Researcher: The target is a DUF3343 domain-containing protein from Actinomycetota.

Target sequence: MLFKSGWRNQQTKENLVQDYSVVTFYSTHHALKAEKVLKKEVEILVVPVPRSISANCGIALKFPTSEAKKTEEILARNRVAFEGIFPWPNG

Starting nanobody, numbered sequentially: QVQLVESGGGLVRTGGSLRLSCAASGSISRKLFFKWYRQAPGLQREWIATINSFGRTQYASSVEGRFTGSRENEETVYLYLNNLEPEDTAVYYCEVFPVFEPESYWGQGTQVTVSS

Structure prediction before any mutation:
């Protein structure tokens, strides 16, 4: 019989392919400033805001979900306002 | 096509240390992040560490404080295994991802055996 009792939850991080989140902004200016400060420290990609997300600016930044706390810290440190952080819709 | 080679495994006594390495080739100007896993005989593969493209790390609670990941360069990472115990005996695997790409690549694994 396989030992399943006492096993660490194998689904914690192992079963996740890299999960992504997206941060939205009030304007293109906010998004571009955010991109400049984040790209030095966080894996980011400039993307169109997904259709499922309502945002005032059509440009968002995609980043790994595991980096969400760091992303918020960097934006706060650089005084870049953002609207929200949402899960990136998986295709 | 990315190729991976893990190395650094071996036989070590309880309390000993090893350094594993994972070297990627063929990545061609892509940023990479790395994950370490292990699989003991008869058990399922267990995630143990992630090293992102900037060198920031995350660890499974079973190894946190004993194992340390580091990034040497764009294509090579290490996993330092300290205070090894017999339950750390496993084949250790590296998986590499180009960032924002869905495809990942696996190495062949390197055996770590911890004796009492």
């Amino acid at each position: 019989m396989l030992f399943k009792s006492g096993w660490r939850n194998q689904q914690t991080k192992e079963n996740l392919v890299q999960d992504y989140s997206v941060v939205t902004f009030y304007s293109t200016h906010h998004a571009l400033k955010a991109e400049k400060v984040l790209k030095k420290e966080v894996e980011i990609l400039v993307v169109p805001v997904p259709r499922s997300i309502s945002a005032n600016c059509g440009i968002a930044l995609k980043f790994p979900t595991s980096e969400a706390k760091k992303t918020e810290e960097i934006l706060a440190r650089n005084r870049v306002a953002f609207e929200g952080i949402f899960p990136w819709p998986n295709g | 096509q990315v190729q991976l080679v893990e190395s650094g495994g071996g036989l070590v006594r309880t309390g000993g240390s090893l350094r594993l390495s994972c070297a990627a080739s063929g990545s061609i100007s892509r940023k990479l992040f790395f994950k370490w896993y292990r699989q003991a005989p008869g058990l399922q593969r267990e995630w143990i560490a992630t090293i992102n493209s900037f060198g920031r790390t995350q660890y499974a609670s079973s190894v946190e404080g004993r194992f340390t990941g580091s990034r040497e360069n764009e294509e090579t990472v290490y996993l330092y295994l300290n205070n090894l115990e017999p339950e750390d005996t496993a084949v250790y695997y590296c998986e590499v991802f180009p960032v924002f790409e869905p495809e990942s690549y696996w190495g062949q694994g390197t055996q770590v055996t911890v004796s009492s």

Modeller: All structures here are computed, and every effect comes from a prediction model's rating of the interface, not from measurement.

Researcher: What happens when the binder takes Asn52 to Glu in CDR2 and Phe100 to Leu in CDR3?

Modeller: The variant scores below the starting design, which remains the reference, and has no reliable pose. Phe100 lies against the target's Tyr20, Glu43, Ile44, Leu45, Lys62 and Phe63, a patch that leucine may fill less well. Asn52 grazes the target's Glu43 and Glu67, which could repel a glutamate. Either swap could be responsible.

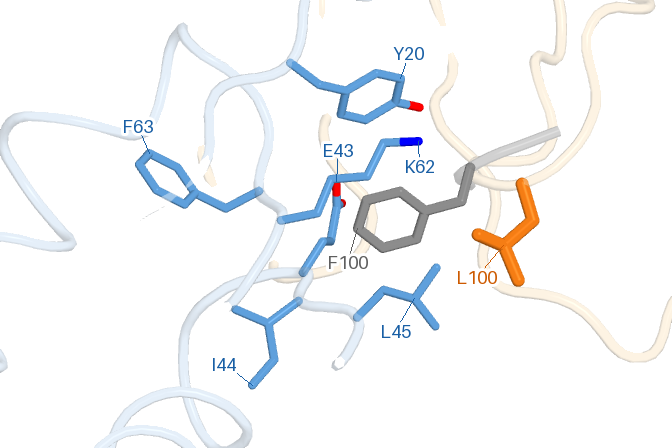
Phe100 to Leu, overlaid on the earlier pose near Tyr20, Leu45 and Phe63, with the old side chain gray, the new orange and target residues blue. Throughout, dashed lines are the polar contacts of just the one model drawn; only those that persist from model to model count as bonds in the text.

Researcher: And Ser104 to Arg, in CDR3?

Modeller: That is a better predicted binder and becomes the reference. Serine has no steady contact, and arginine only brushes the target's Gln18 and Tyr20. The pose shifts, though: binder Phe33 now rests on target Glu43 and Pro64, and binder Gln58 hydrogen-bonds to the backbone of target Ser66. The gain may come from that repositioning.

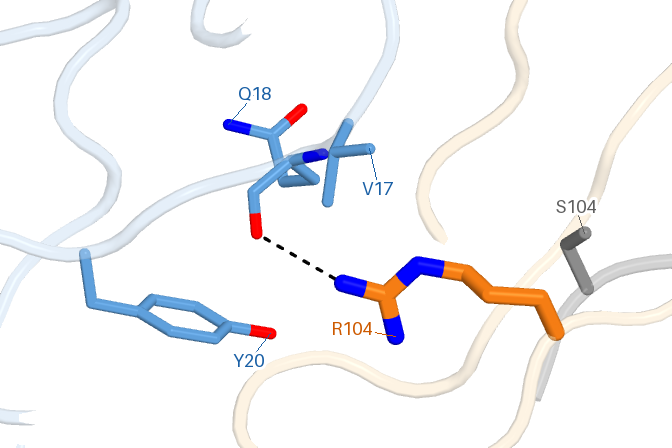
Ser104 to Arg, with target Val17, Gln18 and Tyr20.

Researcher: What about Ser53 to Lys in CDR2, with Phe100 to His and Arg104 to His?

Modeller: It scores far below the reference, with no dependable pose. Ser53 hydrogen-bonds to target Glu43, including through its backbone, and a long lysine may not fit there despite its complementary charge. The other swaps alter the ring against target Tyr20 and remove the new arginine, so the cause is unresolved.

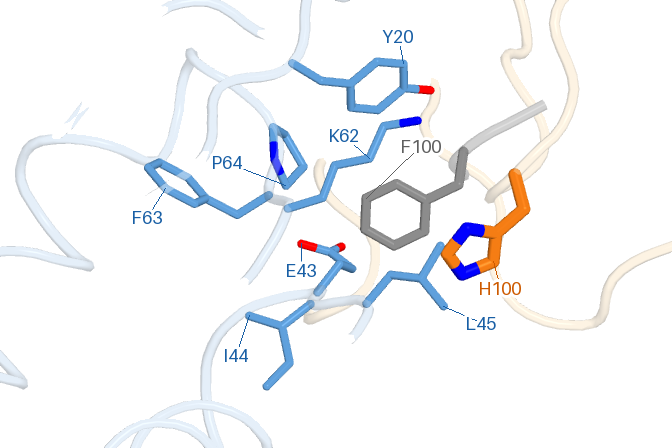
Phe100 to His, overlaid on the earlier pose beside target Tyr20, Ile44 and Leu45.

Researcher: Suppose CDR1 takes Arg30 to Ser and Phe33 to Met, and CDR2 takes Arg56 to Asp?

Modeller: Expect a weaker binder than the reference. Position 30 has no lasting contact either way. In a shifted pose, Met33 touches target Gln18 instead of Glu43 and Pro64. Arg56 forms a salt bridge with target Glu67, hydrogen-bonds to the Glu41 backbone and lies against the like-charged Lys70. Aspartate pairs with Lys70 but sits near Glu67 and loses the Glu41 bond, possibly a poor trade.

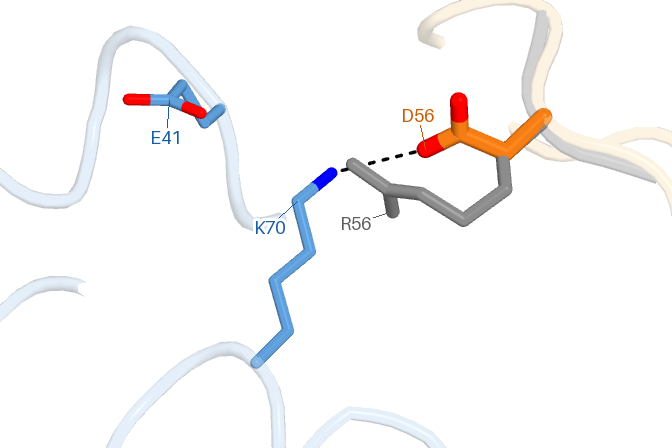
Arg56 to Asp near target Glu41 and Lys70, with the old binder overlaid on the new pose.

Researcher: How does Ser53 to Thr do alone?

Modeller: It is a much poorer predicted binder, and its placement is uncertain. Threonine keeps the hydroxyl but adds a methyl branch. That suggests serine's close hydrogen bonding to target Glu43 leaves little spare room, which would fit the lysine result too.

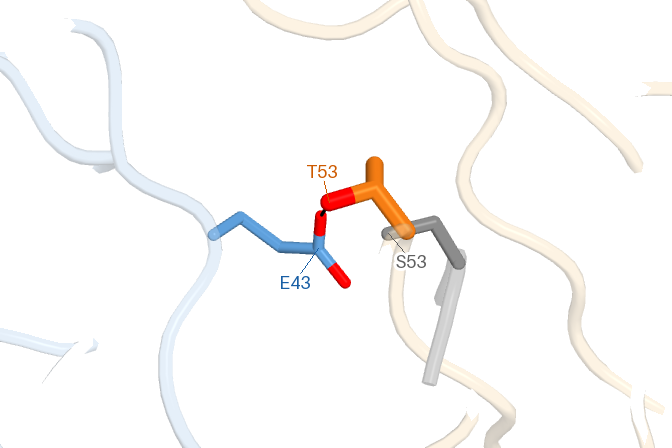
Ser53 to Thr, with target Glu43.

Researcher: What of Arg56 to Ile, with Val99 to Gln and Glu101 to Ser in CDR3?

Modeller: The score falls far below the reference, and no clear pose emerges. Isoleucine cannot reproduce arginine's bonds to target Glu67 and Glu41. Val99 rests on target Glu43, where glutamine would be longer and more polar, while Glu101 only skims target Tyr20. Their separate effects are unknown.

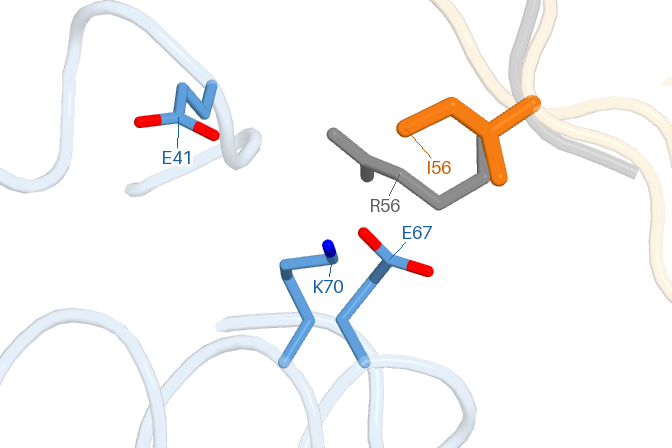
Arg56 to Ile, overlaid on the earlier pose near target Glu41, Glu67 and Lys70.

Researcher: Take Phe33 to Arg, Thr57 to Ile in CDR2, and Val99 to Gln.

Modeller: This variant is expected to be a much weaker binder. Phe33 and Val99 both contact target Glu43, while Thr57 has no steady partner. Arginine could in principle pair with that glutamate, but there is no trustworthy pose to show it. Gln99 is shared with the previous variant, making it a suspect, though never an isolated one.

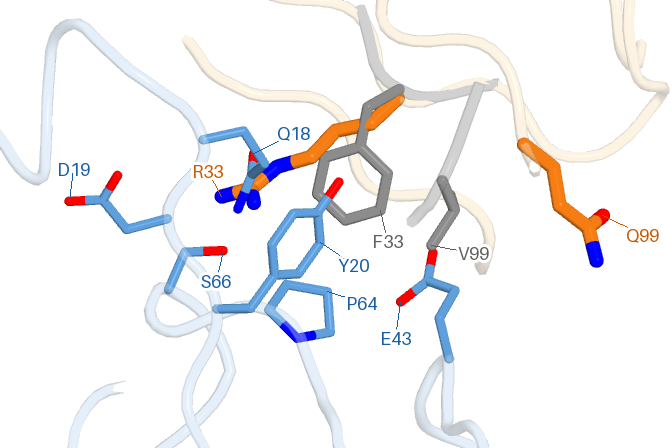
Phe33 to Arg and Val99 to Gln, overlaid on the earlier pose near target Tyr20, Glu43 and Pro64.

Researcher: And Phe54 to Ser in CDR2, with Phe97 to Ile and Pro98 to Arg in CDR3?

Modeller: Together they score far below the reference, without a settled pose. Phe54 covers the target loop from Lys40 through Glu43, a surface serine is too small to span. Phe97 and Pro98 hardly reach target Tyr20, although changing them could reshape CDR3.

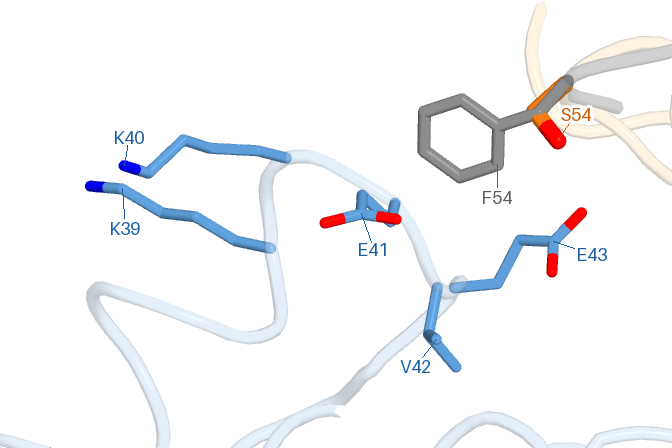
Phe54 to Ser, overlaid on the earlier pose beside target Lys40, Glu41, Val42 and Glu43.

Researcher: What does Phe100 to Ile do by itself?

Modeller: It makes a much poorer predicted binder, which the model cannot place with confidence. Phe100 hydrogen-bonds through its backbone to target Tyr20 and spreads its ring across the patch around Ile44, Leu45 and Phe63. Isoleucine is also hydrophobic, so the flat shape probably matters more than greasiness alone.

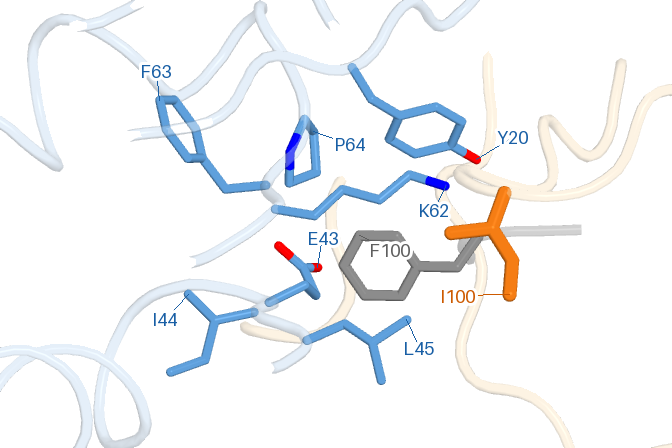
Phe100 to Ile, overlaid on the earlier pose among target Tyr20, Ile44, Leu45 and Phe63.

Researcher: How about Lys35 to Met in CDR1, Gln58 to Asp in CDR2 and Glu95 to Ile in CDR3?

Modeller: Predicted binding is much weaker, and the pose is unresolved. Lys35 lightly touches target Glu14, Val17 and Gln18, and Glu95 has no consistent target contact. Aspartate at 58 might lose the bond to target Ser66 and bring negative charge near Glu67, but these few contacts don't readily explain so large a drop.

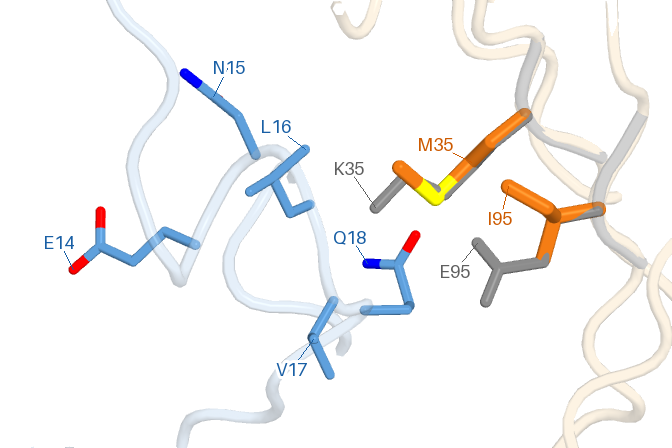
Lys35 to Met and Glu95 to Ile, overlaid on the earlier pose near target Glu14, Val17 and Gln18.

Researcher: And just Phe54 to Tyr?

Modeller: That scores far below the reference, with no convincing pose. The only addition is a hydroxyl on the ring that lies along target Lys40 to Glu43. It may crowd the loop or become buried without a hydrogen-bond partner.

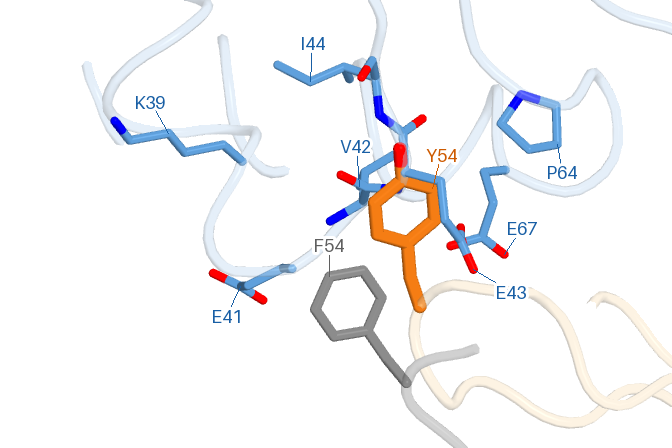
Phe54 to Tyr, overlaid on the earlier pose near target Glu41, Val42 and Glu43.

Researcher: What if Phe54 to Tyr comes with Gln58 to Tyr and Phe97 to Ser?

Modeller: The variant is a far poorer predicted binder than the reference and lacks a reliable pose. It replaces the glutamine bonded to target Ser66 and a ring that grazes target Tyr20. Since Tyr54 alone causes a large drop, we learn little about those companions.

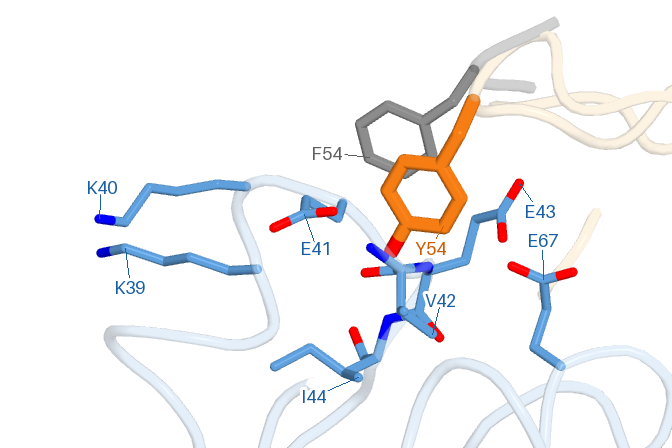
Phe54 to Tyr, overlaid on the earlier pose along target Lys39 to Ile44.

Researcher: Consider Phe33 to Arg, Pro98 to Ile and Phe100 to His.

Modeller: This scores above the reference and replaces it. In a shifted pose, Arg33 still lies against target Glu43 and Pro64, and adds salt bridges to Glu43 and Glu67 and a hydrogen bond to Ser66. His100 keeps the backbone bond to target Tyr20 and the packing on Tyr20, Ile44, Leu45 and Lys62. It gives up packing on Glu43, Phe63 and Pro64 but hydrogen-bonds to the Glu43 backbone. Ile98 has no steady contact, and framework Trp47 comes to rest on target Glu14.

The added polar bonds plausibly help, but no swap is isolated. Arg33 and His100 each appeared in a much lower-scoring variant, so their companions evidently matter.

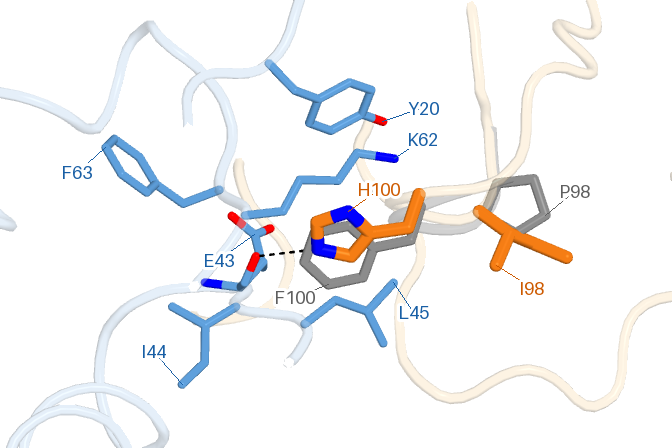
Phe100 to His and Pro98 to Ile near target Tyr20, Glu43 and Leu45, with the old binder overlaid on the new pose.

Researcher: From there, what about Arg33 to Gln, Arg56 to Glu and His100 to Phe?

Modeller: That is expected to be a much weaker binder. The pose moves, Gln33 holds no steady contact, and Glu56 pairs with target Lys70 but sits near the like-charged Glu67. Phe100 regains packing on target Glu43 and Phe63 but lacks histidine's bond to the Glu43 backbone. Binder Asn52 also loses its packing on Glu43, and Ser53 its backbone bond there. Removing both arginines from this acidic area is a likely contributor.

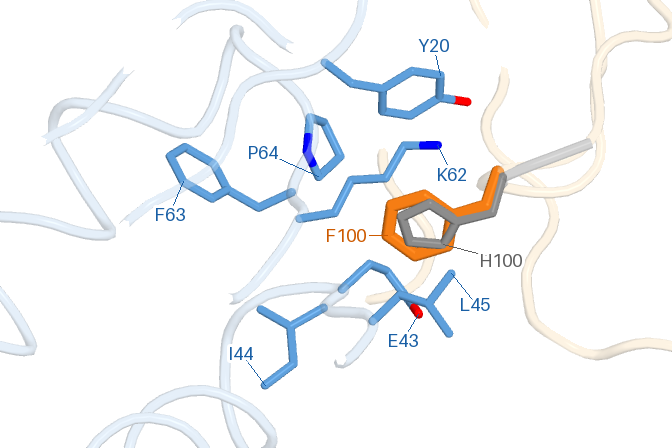
His100 to Phe near target Tyr20, Glu43 and Phe63, with the old binder overlaid on the new pose.

Researcher: And Thr57 to Ile with Gln58 to Trp?

Modeller: The pair gives a better predicted binder, which becomes the reference. Position 57 has no steady target contact before or after. As the pose adjusts, Trp58 exchanges glutamine's hydrogen bond to the target Ser66 backbone for packing on Ser66 and Glu67, in a helix. The broad ring may cover that surface better, though an indirect effect of Ile57 remains possible.

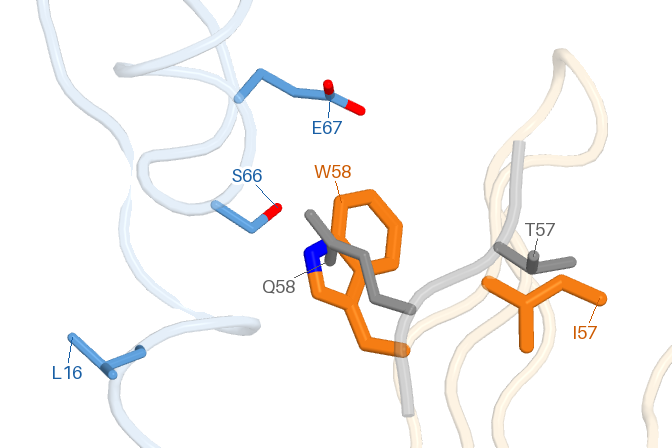
Gln58 to Trp and Thr57 to Ile, with target Leu16, Ser66 and Glu67.

Researcher: How do Arg33 to Met, Arg56 to Val and His100 to Phe compare?

Modeller: They score far below the reference, with no firm pose. Methionine and valine cannot form the arginines' salt bridges to target Glu43 and Glu67, and phenylalanine lacks histidine's hydrogen-bonding nitrogens. Lost charge pairing is a reasonable explanation, though the effects are entangled.

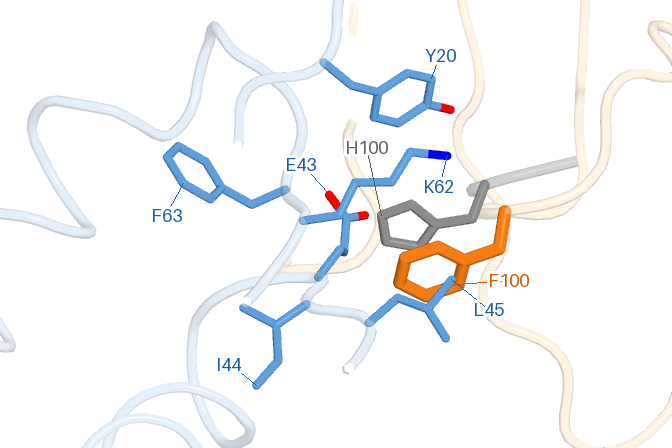
His100 to Phe, overlaid on the earlier pose beside target Tyr20, Glu43 and Leu45.

Researcher: What about Arg33 to Gln with Phe54 to Tyr?

Modeller: This is a much poorer predicted binder, and its pose is undetermined. Glutamine removes the charge that pairs with target Glu43 and Glu67, while tyrosine adds its hydroxyl by the target's Lys40 to Glu43 loop. Tyr54 is costly alone in an earlier design, so the drop cannot be pinned on Gln33.

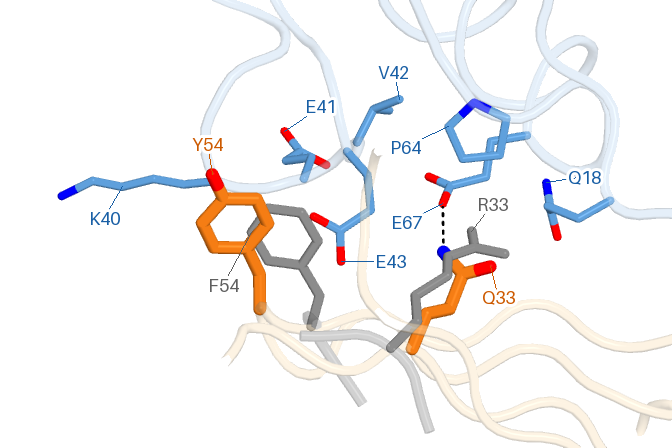
Phe54 to Tyr and Arg33 to Gln, with target Lys40 to Glu43, Pro64 and Glu67.

Researcher: Which design is best overall?

Modeller: The one carrying Phe33 to Arg, Thr57 to Ile, Gln58 to Trp, Pro98 to Ile, Phe100 to His and Ser104 to Arg. It scores far above the start, and its predicted interface is moderately confident.

Its sequence: QVQLVESGGGLVRTGGSLRLSCAASGSISRKLRFKWYRQAPGLQREWIATINSFGRIWYASSVEGRFTGSRENEETVYLYLNNLEPEDTAVYYCEVFIVHEPERYWGQGTQVTVSS

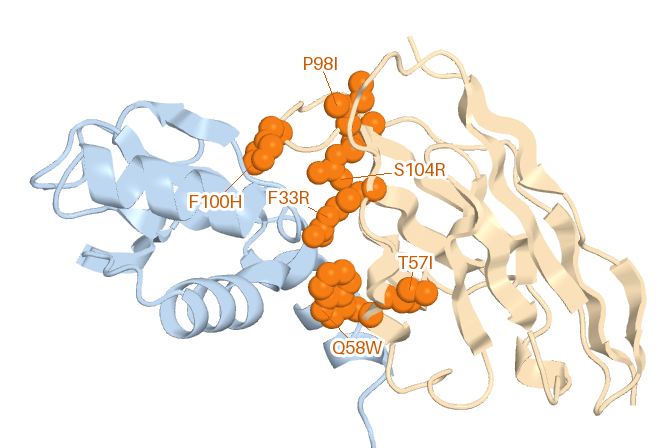
The final complex, with the target pale blue, the binder pale orange and side chains that differ from the start as orange spheres.

Researcher: So what does this target want from a binder?

Modeller: The predictions favor a binder organized around the target's Glu43 and Glu67. Binder Arg33 pairs with both and Arg56 with Glu67, while Asn52 hydrogen-bonds to Glu67, and Ser53 and Val99 sit against Glu43.

They also favor rings around that polar center: Phe54 on the target's Lys40 to Glu43 loop, Trp58 on Ser66 and Glu67, and framework Trp47 on Lys13. Position 100 suits a flat ring against target Tyr20, Ile44, Leu45 and Lys62, with histidine also bonding to the Glu43 backbone. Binder Arg104 helps despite little direct contact.

The clearest things to avoid, each seen as a single swap, are threonine at binder position 53, tyrosine at 54 and isoleucine at 100. Acidic or aliphatic residues at 56, glutamine at 99 and replacing Arg33 with a neutral residue also look unfavorable, though only on the evidence of combined swaps.